# Design review: a minibinder for a LysR substrate-binding domain

The target, from a Hyphomicrobiales LysR substrate-binding domain-containing protein: MQIGQGDRLVDLVREGIDCVIRSGEPEDSGMILRRLGTIAEITVASPAYLASHGVPRAPDTLDGHQMVAFVSSRTGDVLPLEFSVPGALHHVVLPSRVRVNNSDTMADLARLGFGLAQAPRYRFADDLASGALVEVLADYPPSPTPLSALYLQNRQPALRLRVFLDWISGIFAEAKL

The 78-residue starting binder: MSERDLSPEERAELREAAREFREAFLRVLEEAEDEDEEARRPASLRLPLGRGEEVQVFAQGLPRPRGAVVDFFLTFFN

Predicted starting complex, target first:
């Protein structure tokens, strides 16, 4: 069986897929999109880092601060820190003593006090609970990652799928992923 | 249609399946945050929904640290 290039709708039908749950920016696919929630993104630092460098207060007052630089191995670019400010997104690259290409290593170095780091809140759940990392600049979060359900326009979800999606939406909203 | 059309046992099964999905979802997202070719491999699990139905979860993403696009494919089996 060949369709060649993937129209996403055709691929779903051929594979017998009833629904897609997407983490990330939705694209125009011709499917019905139902918002399920968002994944929160946060900025963190260790207490040791903050003792040495002070607590950052706002994105435009980061002189003297450092970051753990995450470098995309696909592009070679340092991923800027991102901050929501009124009416805009601010991107900033701070000085760094370390460059990493792995999220676990980024978190390890943040715990060791090498700088500010940004990632989804779920990455840092244990660190926040133990105090190994603390959230900083909480009034200026990075943009959150959307969560959506996608299904065919000409089909309504079966009762069980709809109920399942309702509960998933409630769990994600209440758990603040 | 409404949730009252399901038995208490069926609702309990769907609620548990939703929690299991959340755990699998977070695991796949953490793997997709790294730019490893293995993070693009579909993962599959089956979650019972009652009445002999299940959802099959396929996870396939484009690995990126932040703002990764990760798709979970749901298939109901009777």
């Amino acid at each position: 069986m060949q369709i060649g290039q993937g129209d996403r709708l055709v691929d779903l039908v051929r594979e017998g897929i009833d629904c897609v749950i997407r983490s990330g920016e939705p694209e125009d696919s011709g499917m019905i999109l139902r918002r399920l929630g968002t994944i929160a993104e946060i900025t963190v630092a260790s207490p040791a880092y903050l003792a040495s460098h002070g607590v950052p207060r706002a994105p435009d007052t980061l002189d003297g601060h450092q970051m753990v630089a995450f470098v995309s191995s696909r592009t070679g670019d340092v991923l800027p820190l991102e901050f929501s400010v009124p009416g805009a997104l601010h991107h900033v690259v701070l000085p760094s003593r370390v460059r990493v290409n792995n999220s676990d290593t980024m978190a390890d170095l943040a715990r060791l006090g090498f700088g500010l780091a940004q990632a989804p809140r779920y990455r840092f759940a244990d660190d926040l609970a133990s105090g190994a990392l603390v959230e900083v600049l909480a009034d200026y979060p990075p943009s959150p990652t959307p969560l959506s359900a996608l299904y065919l326009q000409n089909r309504q979800p079966a009762l069980r799928l709809r109920v399942f999606l309702d509960w998933i939406s409630g769990i994600f909203a209440e758990a603040k992923l | 249609m409404s949730e009252r059309d399901l038995s208490p046992e069926e609702r309990a099964e769907l609620r548990e399946a939703a929690r299991e999905f959340r755990e699998a979802f977070l695991r796949v997202l953490e793997e997709a945050e790294d730019e490893d070719e293995e993070a693009r491999r579909p993962a599959s699990l089956r979650l019972p929904l009652g009445r002999g139905e299940e959802v099959q979860v396929f996870a396939q993403g484009l690995p990126r640290p932040r703002g990764a696009v990760v798709d979970f494919f749901l298939t109901f089996f009777n």

The binder's third strand paired with the target strand spanning Asp18 to Ser23. Its helix crossed a hydrophobic target surface around Phe164, Trp167 and Phe172, ending beside target Asn102, Ser103, Asp104, Tyr122 and Arg123. All structures, and all verdicts on binding, were computed rather than measured. Each trial modified the incumbent, the best design so far.

## Trial 1: D34S, E35P, E53T, R66D

Binder Asp34 had hydrogen-bonded to target Asn102 and Ser103, Glu35 to target Ser72, and Arg66 to target Gln118, while Glu53 paired with target Arg160. If these replacements were introduced, binding was predicted to stay about the same. Those bonds vanished, suggesting they had offered little net benefit. The starting design stayed.

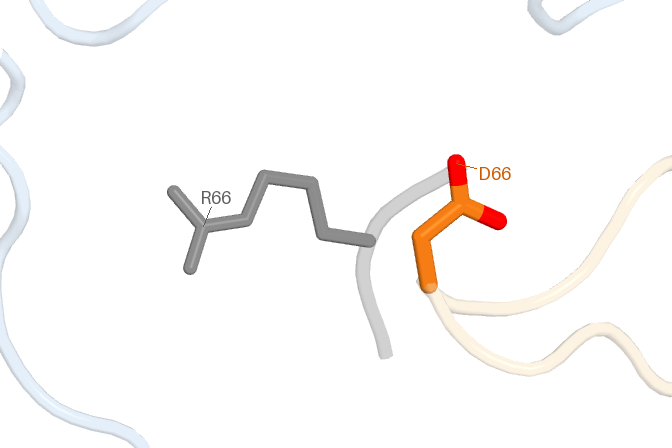
R66D, with the old binder overlaid on the new pose, the old side chain gray and the new orange; target residues, otherwise blue, were too distant to draw. Dashes in these pictures mark polar contacts in a single prediction; the description keeps to bonds found in a majority of the models.

## Trial 2: D34N, E53L, G67R

Binder Asp34 had sat near the like-charged target Asp104, Glu53 paired with target Arg160, and Gly67 grazed target Glu41. This combination greatly improved predicted binding and was kept. Asn34 hydrogen-bonded to target Asp104, Leu53 lay against target Phe164, and Arg67 formed a salt bridge with target Glu82. Relieved repulsion, hydrophobic burial and charge pairing could each have contributed.

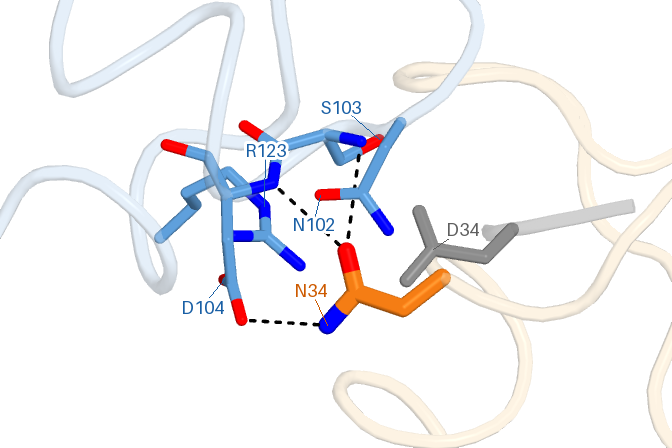
D34N beside target Asn102, Ser103, Asp104 and Arg123.

## Trial 3: L14E, E33H, F73H

In the binder's helix, Leu14 had touched target Val163 and Glu33 paired with target Arg123; on its third strand, Phe73 covered target Leu12, Ile17 and Val20. As long as these replacements were included, the binder was predicted to underperform the incumbent. Glu14 met target Trp167, His33 lost the salt bridge, and His73 lost target Leu12. Polar groups probably suited the hydrophobic surfaces poorly.

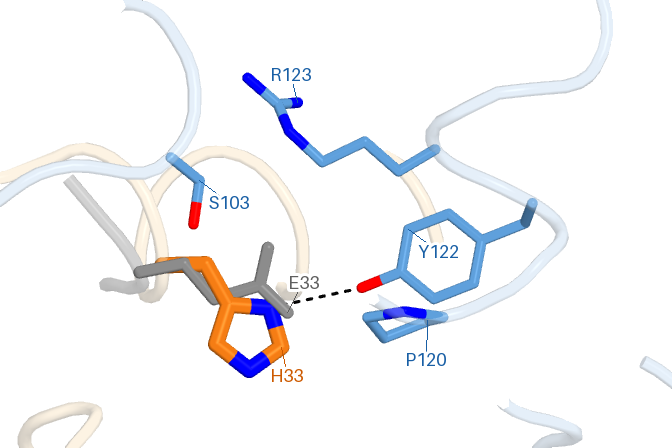
E33H beside target Ser103, Tyr122 and Arg123.

## Trial 4: L53T, V69S, V70T, F72R

Binder Leu53 had touched target Phe164 and Val69 target Arg22, while Val70 and Phe72 bonded backbone to backbone with target Ser23 and Ile21. The variant was modelled as a worse binder than the incumbent. The pose shifted, both backbone pairings disappeared, and Arg72 met target His91. The more polar strand may have been harder to seat.

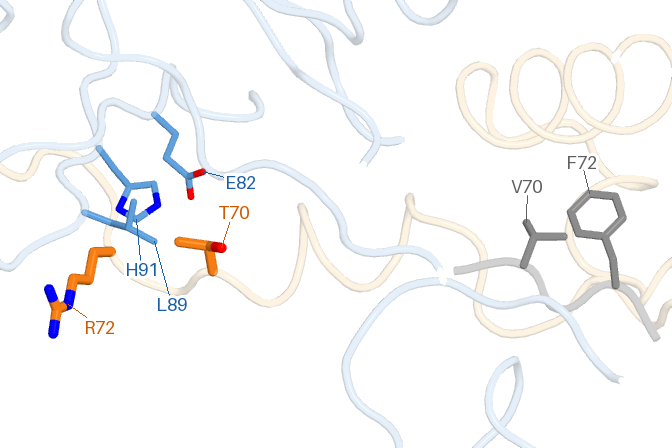
F72R and V70T near target Glu82, Leu89 and His91, with the old binder overlaid on the new pose.

## Trial 5: R4K, E30D, E38N

Binder loop residues Arg4 and Glu38 had only brushed the target, while helical Glu30 contacted target Tyr122 and Arg123. If these replacements were made, binding was expected to change little, so the incumbent stood. Asp30 paired with target Arg123 but approached target Asp104, so attraction and repulsion may have cancelled.

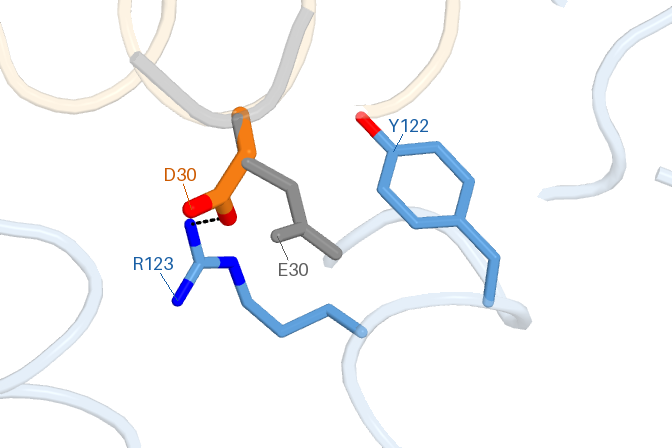
E30D beside target Tyr122 and Arg123.

## Trial 6: E3K, E33K, F72L, F76W

Binder Glu3 and Glu33 had paired with target Arg162 and Arg123, Phe72 lay on target Ile21, and Phe76 nestled against target Leu161 and Phe164. This set sharply worsened predicted binding. No reliable pose emerged, leaving the charge reversals and the bulkier tryptophan as suspects only.

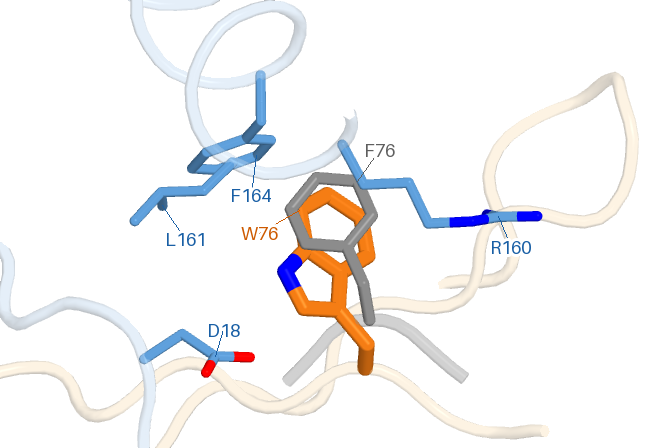
F76W with target Asp18, Arg160, Leu161 and Phe164.

## Trial 7: R22N, F25K, E30F

Along the binder's helix, Arg22 had touched target Ile171, Phe25 target Leu147 and Phe172, and Glu30 target Tyr122. With these replacements included, the binder was predicted to fall far behind the incumbent. It could not be placed confidently. Putting lysine's charge into a hydrophobic patch was a plausible cause.

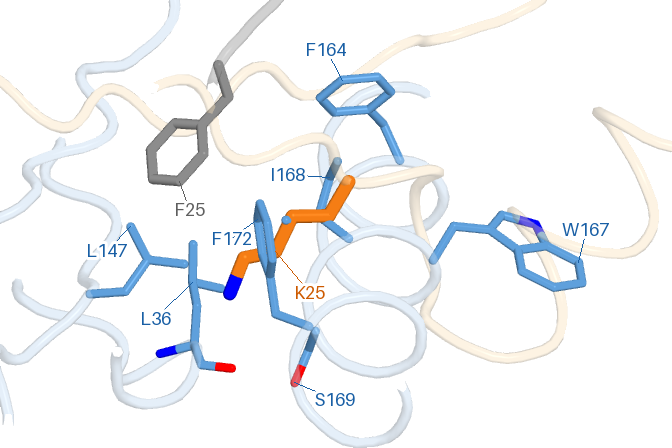
F25K overlaid on the earlier pose, near target Leu147, Ile168 and Phe172.

## Trial 8: L62Y, P65E, L74F, F76L

Binder Leu62 had grazed target Arg74, and loop residue Pro65 touched target Phe70. On the third strand, Leu74 covered target Cys19 and Ile21, and Phe76 target Leu161 and Phe164. The variant was a better predicted binder and became the incumbent. In a shifted pose, Tyr62 reached target Gln5 and Glu65 paired with target Arg74. Phe74 and Leu76 kept their predecessors' partners, so the gain could have reflected either new contacts or better-distributed bulk.

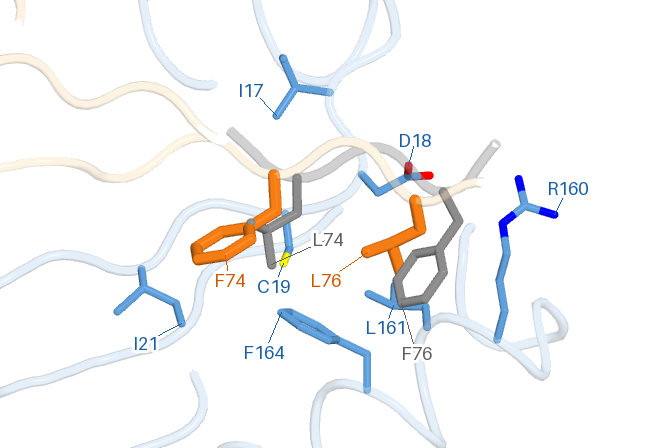
L74F and F76L against target Cys19, Ile21, Leu161 and Phe164.

## Trial 9: E65I

Binder Glu65 had formed a salt bridge with target Arg74. If isoleucine was introduced, binding was predicted to weaken. The pose changed, and Ile65 merely skimmed target Ser23 and Thr145, suggesting that the charge pair had helped position the loop.

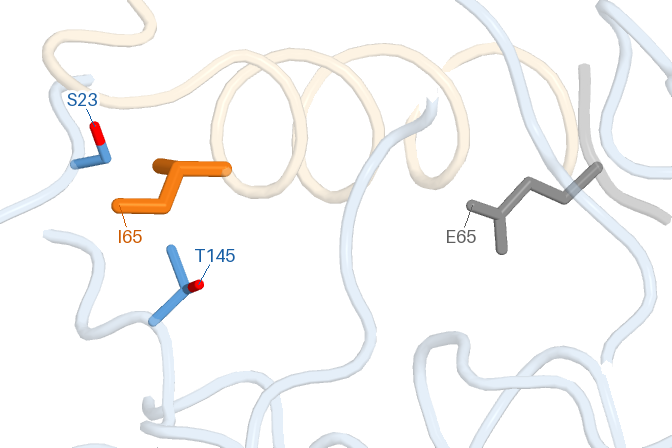
E65I near target Ser23 and Thr145, with the old binder overlaid on the new pose.

## Trial 10: F21Y, L29F, R66Y, F72Y

Binder Phe21 had rested on target Trp167, Ile168 and Ile171, and Leu29 on target Tyr122. Arg66 bonded to target His91, and Phe72's backbone to target Ile21. Together, the replacements severely worsened predicted binding. No dependable pose explained this, although a buried hydroxyl or added bulk might have disrupted packing.

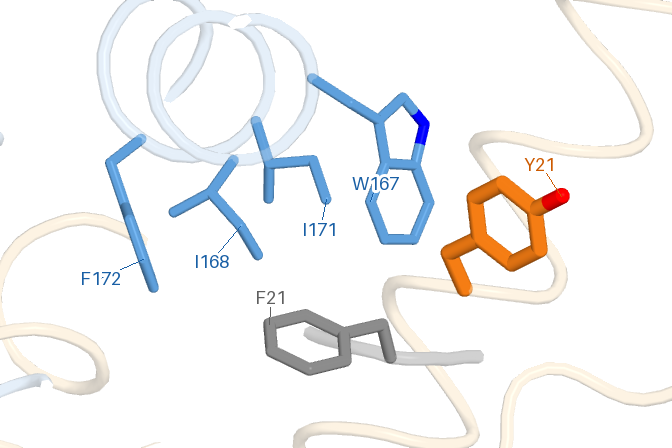
F21Y overlaid on the earlier pose, near target Trp167, Ile168, Ile171 and Phe172.

## Trial 11: E30F

Binder Glu30 had paired with target Arg123 while lying near target Asp104. As long as it carried E30F, this design was expected to trail the incumbent. Phe30 leaned on the same arginine, which apparently did not repay the lost salt bridge.

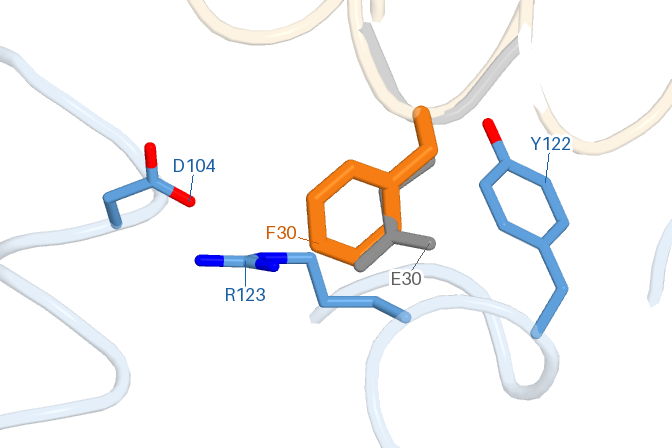
E30F beside target Asp104, Tyr122 and Arg123.

## Trial 12: F58Y, R67K, F73I

On the binder's strands, Phe58 had touched target Ile17, Arg67 paired with target Glu41 and Glu82, and Phe73 covered target Leu9, Leu12, Ile17 and Val20. The variant was computed to be a worse binder than the incumbent. Tyr58 disengaged, Lys67 lost target Glu82, and Ile73 lost target Leu9 and Val20. Even these conservative replacements probably sacrificed useful coverage.

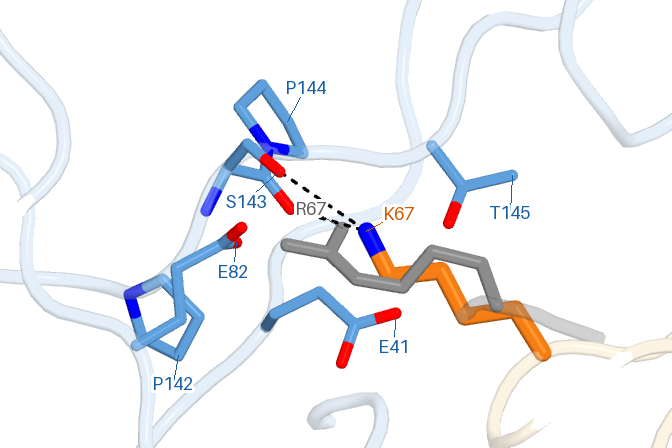
R67K beside target Glu41, Glu82 and Ser143.

## Trial 13: D36P

Binder Asp36, in the loop after the helix, had made no lasting target contact. If proline was introduced, binding was predicted to improve, and the replacement was kept. Pro36 made none either, so direct contacts did not explain the gain. It may have stiffened the loop; elsewhere, binder Ala17 gained contact with target Trp167.

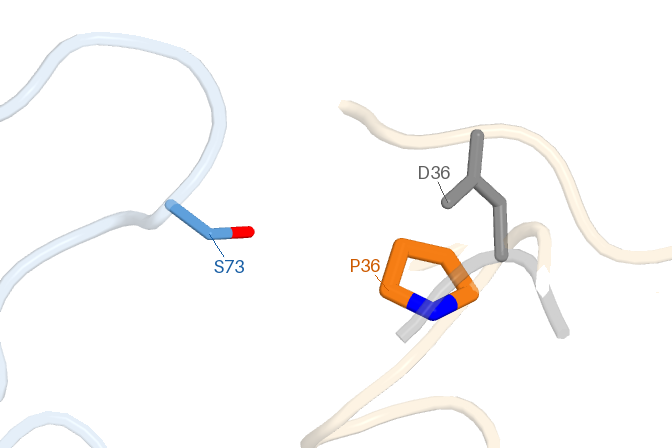
D36P near target Ser73.

## Trial 14: Y62L, F73L, L76F

Binder Tyr62 had touched target Gln5, Phe73 the patch around target Leu12, and Leu76 target Leu161 and Phe164. This trio greatly worsened predicted binding. Leu62 disengaged and Leu73 lost target Leu9 and Leu12, while Phe76 added target Gln156. Reduced coverage at position 73 was again a possible cause, though never isolated.

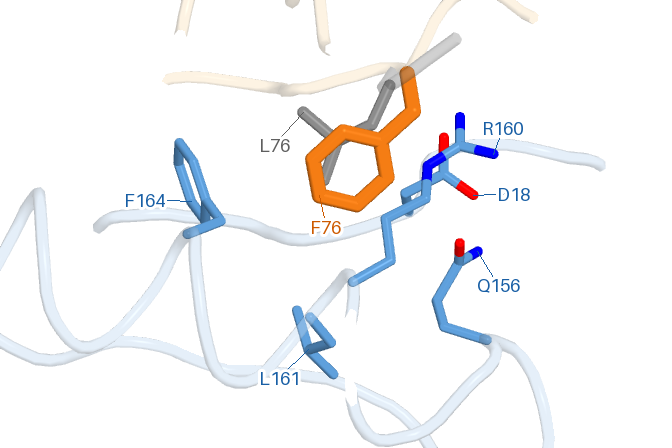
L76F among target Asp18, Gln156, Arg160, Leu161 and Phe164.

## Trial 15: R22K, E30F, A68P

Binder Arg22 had touched target Ala175, Glu30 paired with target Arg123, and Ala68 grazed target Ser23. With these replacements included, the design was predicted to outbind the incumbent, and succeeded it. Phe30 now lay against both target Tyr122 and Arg123, with a backbone hydrogen bond to the latter; Lys22 and Pro68 made only glancing contacts. Since E30F alone had lost earlier, its value probably depended on its companions or on the inherited Pro36.

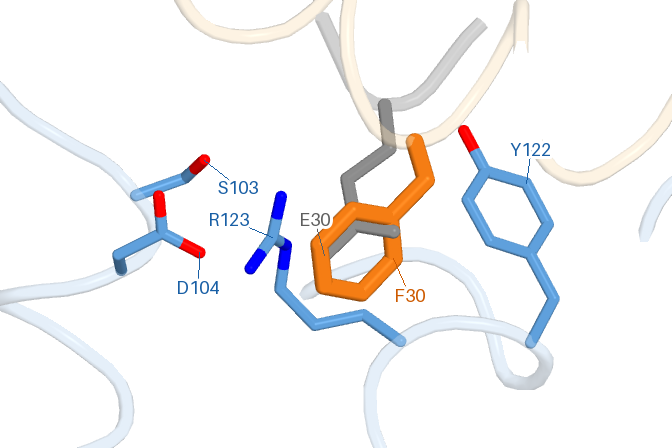
E30F beside target Ser103, Asp104, Tyr122 and Arg123.

## Trial 16: L26V, N34F, L49M, R67W

Binder Leu26 had touched target Tyr122 and Leu177, and Leu49 target Val163 and Trp167. Asn34 bonded to target Ser103 and Asp104, and Arg67 paired with target Glu41. The variant was a far worse predicted binder than the incumbent. Val26 and Met49 each lost a hydrophobic partner, Phe34 lost the hydrogen bonds, and Trp67 lost the salt bridge. New packing by Trp67 on target Phe70 and Ala119 apparently could not compensate.

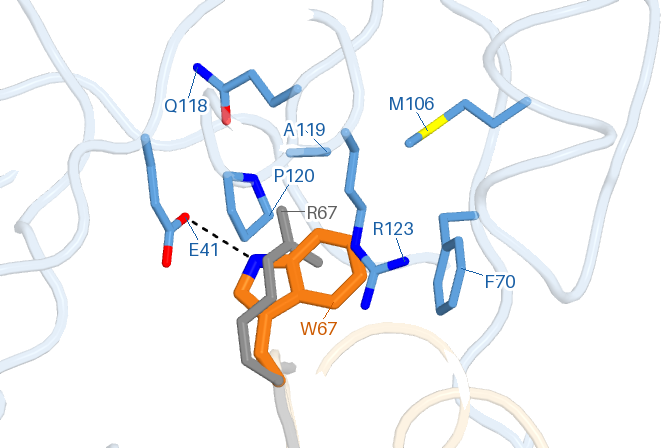
R67W among target Glu41, Phe70, Ala119 and Pro120.

## The resulting design

The best design came from trial 15: MSERDLSPEERAELREAAREFKEAFLRVLFEAENEPEEARRPASLRLPLGRGLEVQVFAQGYPRERRPVVDFFFTLFN

It carried R22K, E30F, D34N, D36P, E53L, L62Y, P65E, G67R, A68P, L74F and F76L. Its interface was confidently modelled, and it was predicted to bind far better than the starting design.

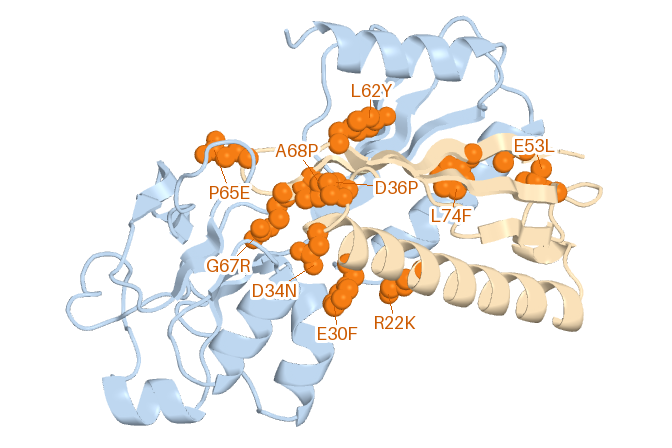
The final complex, with the target pale blue, the binder pale orange and changed side chains as orange spheres.

## What the target wanted

The predictions favored a binder strand paired through positions 70, 72, 74 and 76 with target Asp18 to Ser23, with Phe73 covering the patch around target Leu12. They also favored hydrophobic side chains at binder 53, 74 and 76 around target Phe164, and at helix positions 21, 25, 26 and 29, stretching from target Ile168 to Tyr122.

At the polar edges, they favored binder Asn34 beside target Asp104, Arg67 near target Glu41, glutamate over isoleucine at 65, and proline at 36. Phe30 was favored only in combination. Designs fared worse when they put polar groups on the hydrophobic faces, shrank Phe73, reversed charges facing target arginines, or replaced Asn34 and Arg67 with aromatics, though each of these warnings rested on grouped replacements.